User: The target is a DUF4174 domain-containing protein from Rhodobacterales.

Target sequence: MADTDNLNDFLWQSRPVVVFADSENDPRFEQQMALLEAQADALAERDIVVLTDTDASLKSPLRNTLRPRGFMIALIGKDGGVKLRKASPWDVRELTRVVDKMPMRQREVRDRREVDAAQE

Starting minibinder: SEEDRKDLAELLALIKKFLAELNKKEFKTKDEVAKFAEDQKKEFEKEIKNASPKVKKIAEDEFDEFLYDVQKLYKKLEKLEAAQ

This is the structural model for those sequences.
Amino acid sequence: MADTDNLNDFLWQSRPVVVFADSENDPRFEQQMALLEAQADALAERDIVVLTDTDASLKSPLRNTLRPRGFMIALIGKDGGVKLRKASPWDVRELTRVVDKMPMRQREVRDRREVDAAQE
Amino acid sequence: SEEDRKDLAELLALIKKFLAELNKKEFKTKDEVAKFAEDQKKEFEKEIKNASPKVKKIAEDEFDEFLYDVQKLYKKLEKLEAAQ
């Protein structure tokens, strides 16, 4: 897991969802990770990759960029822009709905349907 | 409003200019496409900063359409680079 790497590795390929906590034992972190794991297929379908950072003392590049305080979850677009951030655990179904309303995501789905139809 | 209409027209023209440049320039590497997109994103963010929420929503959606075209070109170049 490249949890402290530069977000540039994901540009135009993936939508990083970054989960910060001061400790991996934070109940909000544990809750958020369970929610994400329960929807892993839905996340993968939308090119979402999950990154974690549970040690503020490391002062990772992700922390310099996103500047969390305690628990935070952020959704990063394929363009590297922060699309949403929340200081409490996020309902993953709401996260996927936010992505599904993006015009880029709608184009990805449409183009996939066109490819699938042409192969039938 | 008339101000919103003028702001939106200017932002849409800017995005159309970005798309024309994307299609005209012969990018050799995926990194060149990424740098181009980052530069255009910074210009777009500066120009949209003071627009009304309604104008921002429309323009941001249109800019996201441009970003999809960027993604397609980026992925095409990425494959070509990997084949080398």
């Amino acid at each position: 897991m490249a949890d402290t790497d530069n977000l540039n590795d994901f540009l135009w390929q993936s939508r990083p969802v970054v989960v910060f906590a001061d400790s991996e034992n934070d109940p909000r972190f544990e809750q958020q990770m369970a929610l994400l794991e329960a929807q892993a297929d839905a996340l993968a379908e939308r090119d979402i990759v999950v990154l974690t950072d549970t040690d503020a003392s490391l002062k990772s590049p992700l922390r310099n960029t996103l500047r969390p305080r305690g628990f935070m979850i952020a959704l990063i677009g394929k363009d590297g822009g922060v699309k949403l951030r929340k200081a409490s655990p996020w309902d993953v179904r709401e996260l996927t709905r936010v992505v599904d309303k993006m015009p880029m995501r709608q184009r990805e789905v449409r183009d996939r349907r066109e490819v699938d139809a042409a192969q039938e | 409003s008339e101000e919103d209409r003028k702001d939106l027209a200017e932002l849409l023209a800017l995005i159309k200019k970005f798309l024309a440049e994307l299609n005209k320039k012969e990018f050799k590497t995926k990194d060149e496409v990424a740098k181009f997109a980052e530069d255009q994103k910074k210009e777009f963010e500066k120009e949209i900063k003071n627009a009304s929420p309604k104008v921002k929503k429309i323009a941001e959606d249109e800019f996201d359409e441009f970003l999809y075209d960027v993604q397609k070109l980026y992925k095409k170049l990425e494959k070509l680079e990997a084949a080398q």

All structures and outcomes here are computed predictions, so experiments might show something different.

The first trial changes binder Asp61 to Ile and Lys75 to His, both in helix 3. Asp61 rests against target Pro103, and Lys75 sits near the like charge of target Lys78. True or false: this pair weakens predicted binding.

Advisor: True, binding is predicted to weaken, so the starting design remains the reference, our best so far. Ile61 still meets target Pro103, and His75 hydrogen-bonds to the backbone of target Trp12. However, binder Ala37 loses target Trp12, and binder Gln71 loses target Lys78. Those losses may outweigh the new bond, though neither substitution can be blamed alone.

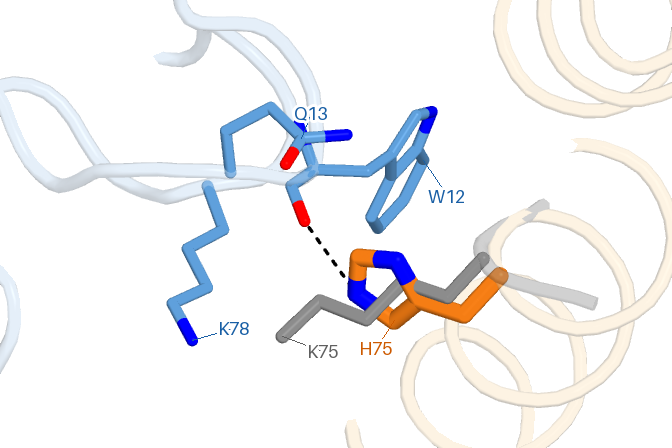
Binder Lys75 to His, with the old side chain gray, the new one orange, and target Trp12, Gln13 and Lys78 blue. These views use one predicted model apiece and draw its polar contacts as dashes; a bond that most other predictions lack is treated as absent in the text.

User: Binder Glu65, in helix 3, touches target Pro103 and forms a salt bridge with target Arg107. True or false: relative to the reference, Glu65 to Ala would favor binding.

Advisor: False; it is predicted to disfavor binding and is not kept. Ala65 only grazes target Arg107. This design probably misses the longer side chain's contacts, though the trial cannot separate charge from reach.

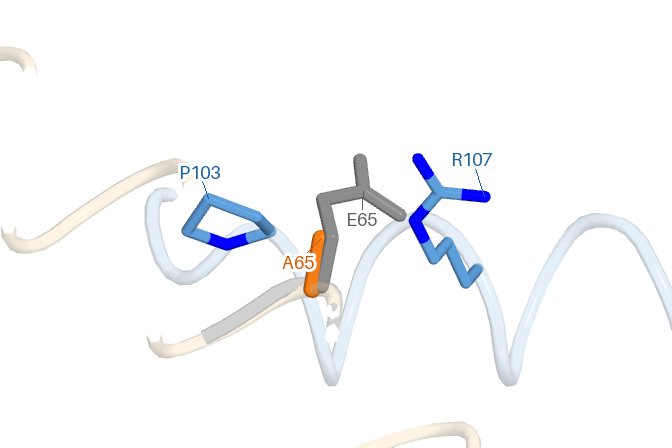
Binder Glu65 to Ala, with target Pro103 and Arg107.

User: Binder Asp64, in helix 3, lies against target Pro103 and Met104 and hydrogen-bonds to the Met104 backbone. Tag Asp64 to Ile as better, worse or tie.

Advisor: Worse, by a large predicted margin. Ile64 retains only target Pro103, which binder Asp61 and Glu65 no longer touch. Aspartate can accept a hydrogen bond from an exposed backbone amide near the start of a helix, so it likely provides an anchor that isoleucine cannot.

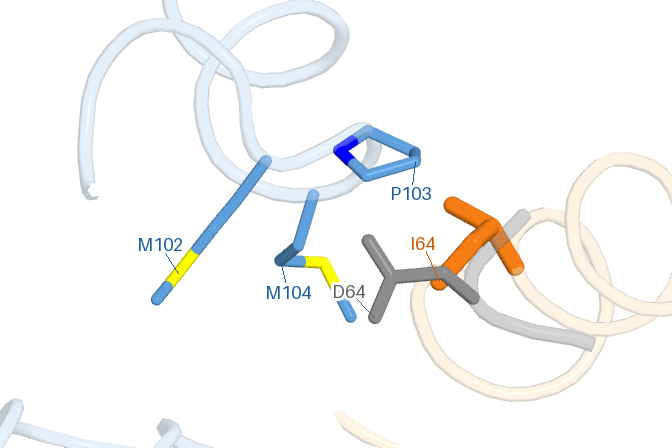
Binder Asp64 to Ile, with target Met102, Pro103 and Met104.

User: Next come Asp69 to Ser and Tyr74 to Gly in binder helix 3. Asp69 has no persistent target contact, while Tyr74 leans on target Trp12. Would dropping this variant mean missing a better binder?

Advisor: No, drop it; predicted binding declines sharply. The binder cannot be placed reliably on the target, so its new contacts are unknown. Glycine removes an aromatic ring and tends to destabilize helices, a plausible cause, but the serine may also contribute.

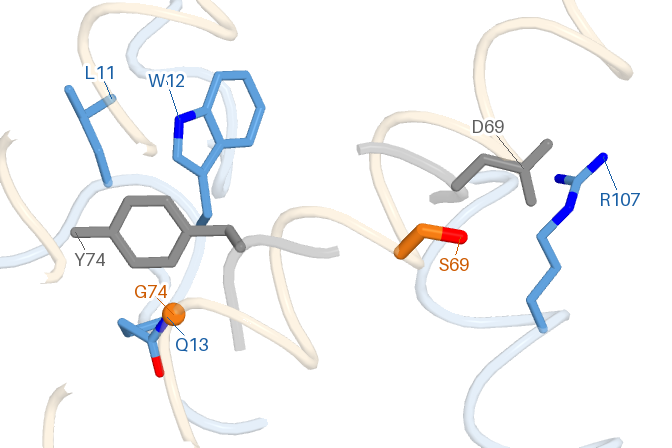
Binder Tyr74 to Gly and Asp69 to Ser, with target Leu11, Trp12, Gln13 and Arg107.

User: Binder Ala34, in helix 2, just brushes target Trp12. With Ala34 to Ser, would the complex be more or less stable?

Advisor: More stable, according to the prediction, and this becomes the reference. Ser34 hydrogen-bonds to target Trp12. Its small hydroxyl probably supplies a polar partner without crowding the tryptophan.

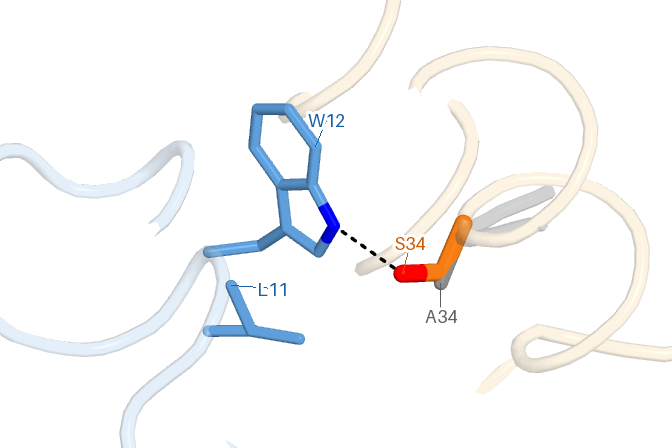
Binder Ala34 to Ser, with target Leu11 and Trp12.

User: Binder Gln71, in helix 3, contacts target Trp12 and Lys78 and hydrogen-bonds to target Lys78 and Glu108. Should Gln71 to Trp bind worse than the reference?

Advisor: No, it should bind about the same, so the reference stands. Trp71 lies against target Trp12 and bonds to its backbone, but gives up target Lys78 and Glu108. Binder Lys75 trades its proximity to target Lys78 for a hydrogen bond to target Gln13, while binder Leu67 loses target Trp12. The gains and losses seem to cancel.

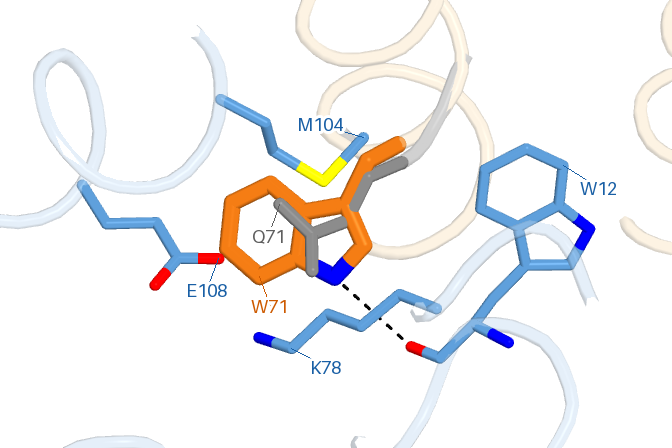
Binder Gln71 to Trp, with target Trp12, Lys78, Met104 and Glu108.

User: Binder Glu65 now rests on target Pro103 and Arg107, with a salt bridge to the latter. True or false: Glu65 to Lys weakens binding.

Advisor: False; predicted binding barely shifts, and Glu65 stays. Lys65 loses the salt bridge but still touches both target residues. Given the alanine result, reach may matter more than charge in this setting.

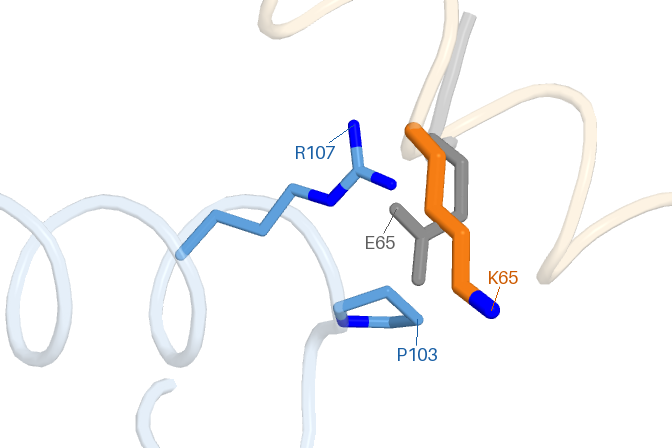
Binder Glu65 to Lys, with target Pro103 and Arg107.

User: Binder Gln71 still touches target Trp12 and bonds to target Lys78 and Glu108. True or false: relative to the reference, Gln71 to Val would favor binding.

Advisor: True, as modelled, and Val71 joins Ser34 in the reference. Valine gives up the hydrogen bonds but nestles against target Trp12, Lys78 and Met104. A compact nonpolar group may suit this patch better than glutamine or bulky tryptophan.

Elsewhere, binder Tyr74 gains contact with target Gln13, while binder Glu78 loses its bond to that residue. Binder Glu65 leaves target Pro103 and exchanges its salt bridge with target Arg107 for a hydrogen bond from its own backbone.

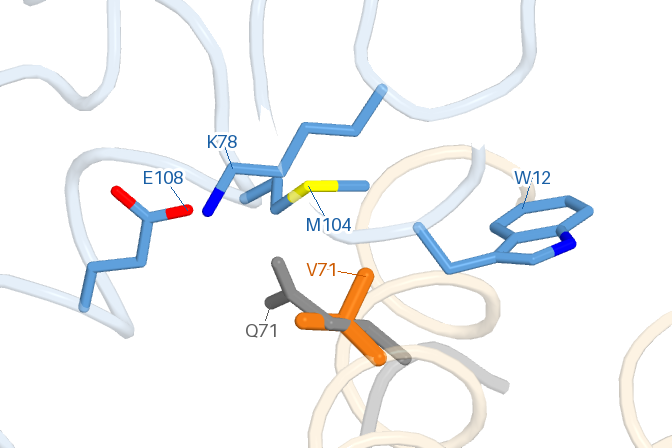
Binder Gln71 to Val, with target Trp12, Lys78, Met104 and Glu108.

User: Besides that backbone bond, binder Glu65 still lies along target Arg107. Tag Glu65 to Ala on this reference as better, worse or tie.

Advisor: A predicted tie, leaving the reference unchanged. Ala65 keeps the backbone bond to target Arg107. The salt bridge and the contact with target Pro103 are already gone, which may explain why shortening the side chain is now tolerated.

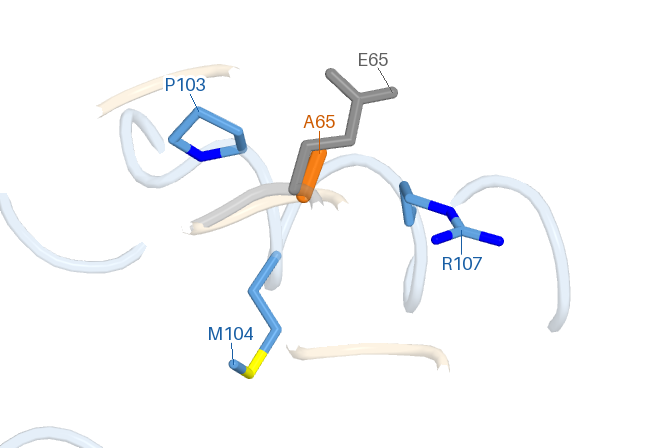
Binder Glu65 to Ala, with target Pro103, Met104 and Arg107.

User: The next trial pairs Asp61 to Tyr with Lys72 to Thr in binder helix 3. Asp61 touches target Pro103, and Lys72 forms a salt bridge with target Asp111 near the positive target Arg107. If I drop this variant, do I miss a better binder?

Advisor: No, drop it; binding is expected to decline. Tyr61 still meets target Pro103, as binder Glu65 now does too, but Thr72 makes no lasting target contact. The lost salt bridge is a possible cause, although neither substitution is tested alone.

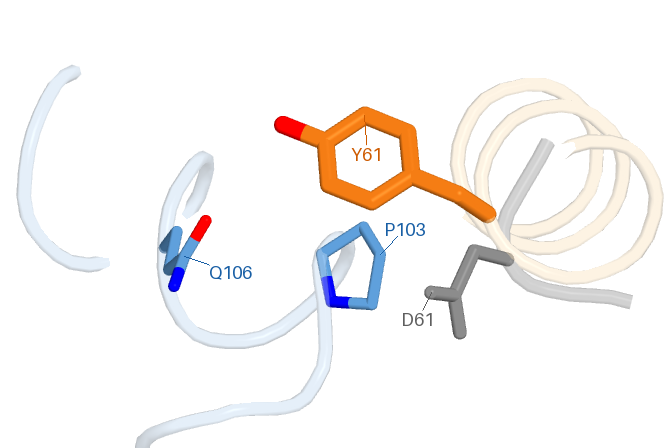
Binder Asp61 to Tyr, with target Pro103 and Gln106.

User: Binder Ser34 hydrogen-bonds to target Trp12. Would Ser34 to Val make the complex more or less stable?

Advisor: Less stable in the prediction, so Ser34 stays. Val34 hardly meets target Trp12, and binder Lys72 loses its salt bridge with target Asp111. Both alanine and valine lack the hydroxyl and fare worse than serine, suggesting that the hydrogen bond matters.

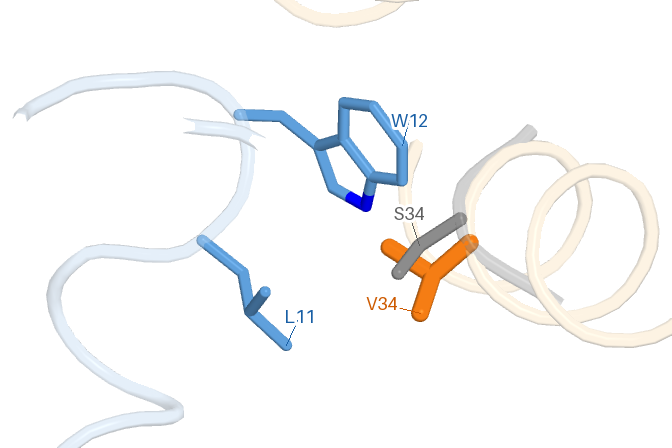
Binder Ser34 to Val, with target Leu11 and Trp12.

User: Binder Glu38, in helix 2, only skims target Leu11. Should Glu38 to Asp bind worse than the reference?

Advisor: No, predicted binding is about the same, and the reference holds. The shorter Asp38 has no consistent target contact, but there is probably little to lose here.

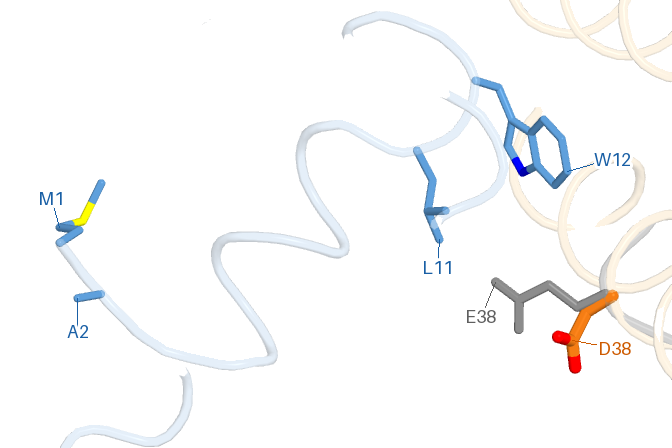
Binder Glu38 to Asp, with target Met1, Ala2, Leu11 and Trp12.

User: Binder Lys72 pairs with target Asp111 and sits near target Arg107. True or false: Lys72 to Arg weakens binding.

Advisor: False; computed binding hardly moves, so Lys72 remains. Arg72 preserves both the salt bridge and the nearby like charge, suggesting that either positive side chain serves.

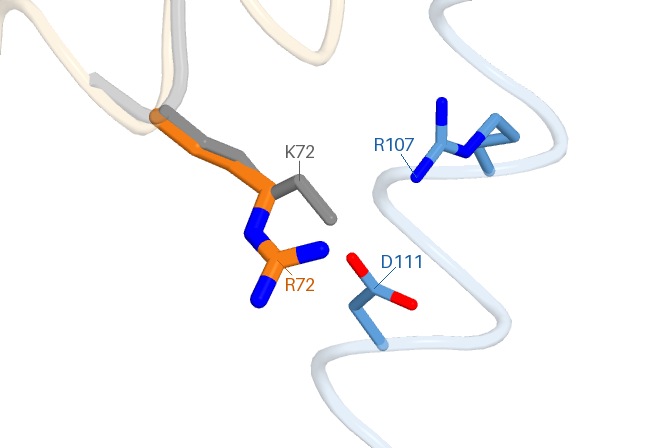
Binder Lys72 to Arg, with target Arg107 and Asp111.

User: Binder Lys41, in helix 2, forms a salt bridge with target Asp79, and binder Asp69 now forms one with target Arg107. True or false: Lys41 to Thr with Asp69 to Glu would favor binding.

Advisor: False; predicted binding is essentially unaffected, and neither is carried forward. Thr41 disengages from the target, while Glu69 keeps its bridge. Binder Glu65 regains target Pro103 and swaps its backbone bond to target Arg107 for a salt bridge. These gains may offset the loss, or the Lys41 bridge may contribute little.

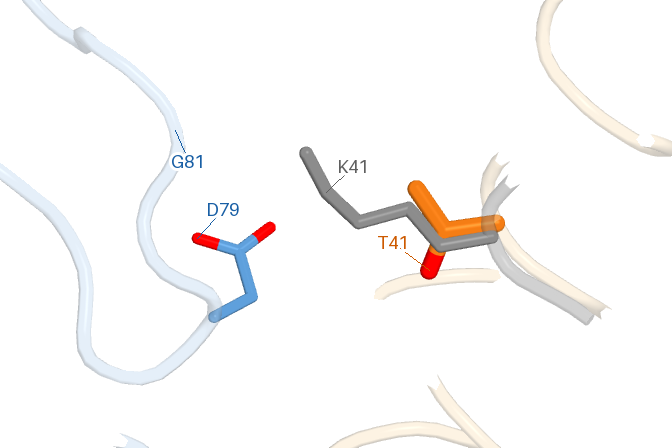
Binder Lys41 to Thr, with target Asp79 and Gly81.

User: Binder Tyr74 sits against target Trp12 and Gln13. Is Tyr74 to Phe better, worse or a tie?

Advisor: A tie in the predictions, so Tyr74 stays. Phe74 touches the same target residues, which suggests that the ring makes the contact and the hydroxyl is dispensable.

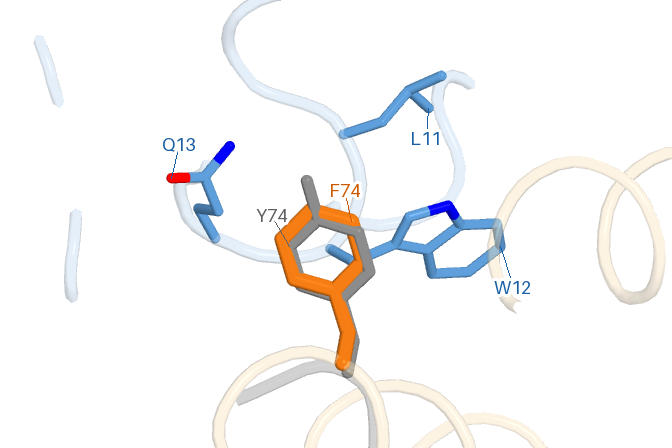
Binder Tyr74 to Phe, with target Leu11, Trp12 and Gln13.

User: Binder Tyr68, in helix 3, lies across target Met104, Arg107, Glu108 and Asp111, and hydrogen-bonds to that aspartate. Would dropping Tyr68 to Leu mean missing a better binder?

Advisor: No, it is predicted to bind about the same, and Tyr68 remains. Leu68 loses target Asp111 but keeps the other contacts, while binder Asp64 comes near the like charge of target Asp79. Covering this helix surface seems to matter more than the hydrogen bond.

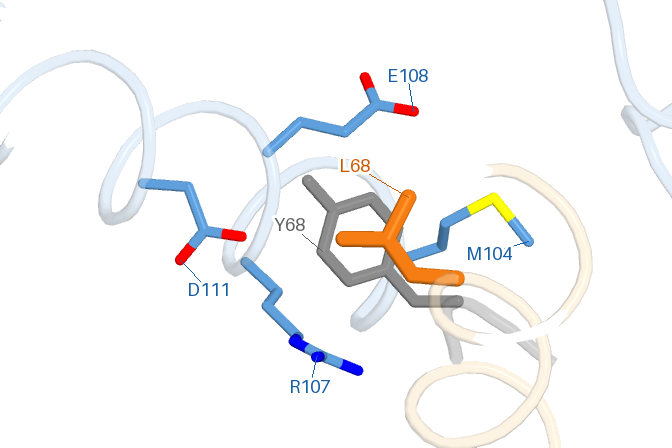
Binder Tyr68 to Leu, with target Met104, Arg107, Glu108 and Asp111.

User: Binder Leu19, in helix 1, has no regular target contact, while binder Glu65 touches target Arg107 and bonds to it through its own backbone. With Leu19 to Glu and Glu65 to Val, would the complex be more or less stable?

Advisor: More stable, as predicted, and both enter the reference. Glu19 does not engage the target, and Val65 only brushes target Pro103 and Arg107. Binder Asp69 loses its salt bridge with that arginine, and binder Lys72 is no longer close to it. Reduced repulsion might help, but the contacts do not clearly explain the gain, and neither substitution can take sole credit.

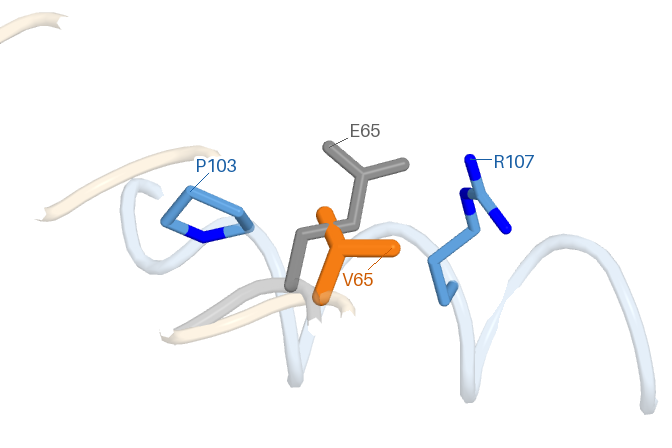
Binder Glu65 to Val, with target Pro103 and Arg107.

User: Which design is best overall?

Advisor: The one carrying Leu19 to Glu, Ala34 to Ser, Glu65 to Val and Gln71 to Val. It is predicted to bind far better than the start, with a confidently modelled interface.

Final sequence: SEEDRKDLAELLALIKKFEAELNKKEFKTKDEVSKFAEDQKKEFEKEIKNASPKVKKIAEDEFDVFLYDVVKLYKKLEKLEAAQ

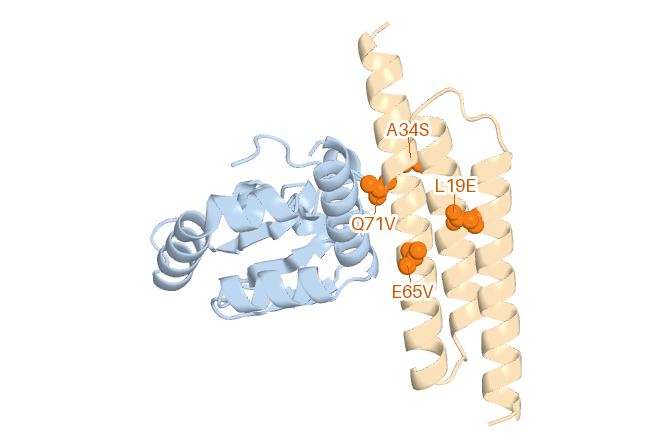
The whole final complex, with the target pale blue, the binder pale orange and the side chains that differ from the start as orange spheres.

User: What does this target want from a binder?

Advisor: The predictions favor surrounding target Trp12, a loop residue, with a small hydrogen-bonding serine at binder position 34 and nonpolar surface from binder Ala37, Leu67, Val70, Val71 and Tyr74. Compact valine does best among the residues tried at 71, and either tyrosine or phenylalanine serves at 74.

Along the target helix from Pro103 to Asp111, they favor binder Asp64 for its bond to the target backbone, tyrosine or leucine at 68 to cover the surface, and probably lysine or arginine at 72 to pair with target Asp111. Binder Asp61 and Lys41 also touch the target, though their separate value is untested, and what suits position 65 depends on its surroundings.

The predictions argue against isoleucine at binder position 64, losing the hydroxyl at 34, and glycine at 74, at least alongside serine at 69. The pairs that put isoleucine or tyrosine at 61 also fare worse, though their partner substitutions may be responsible.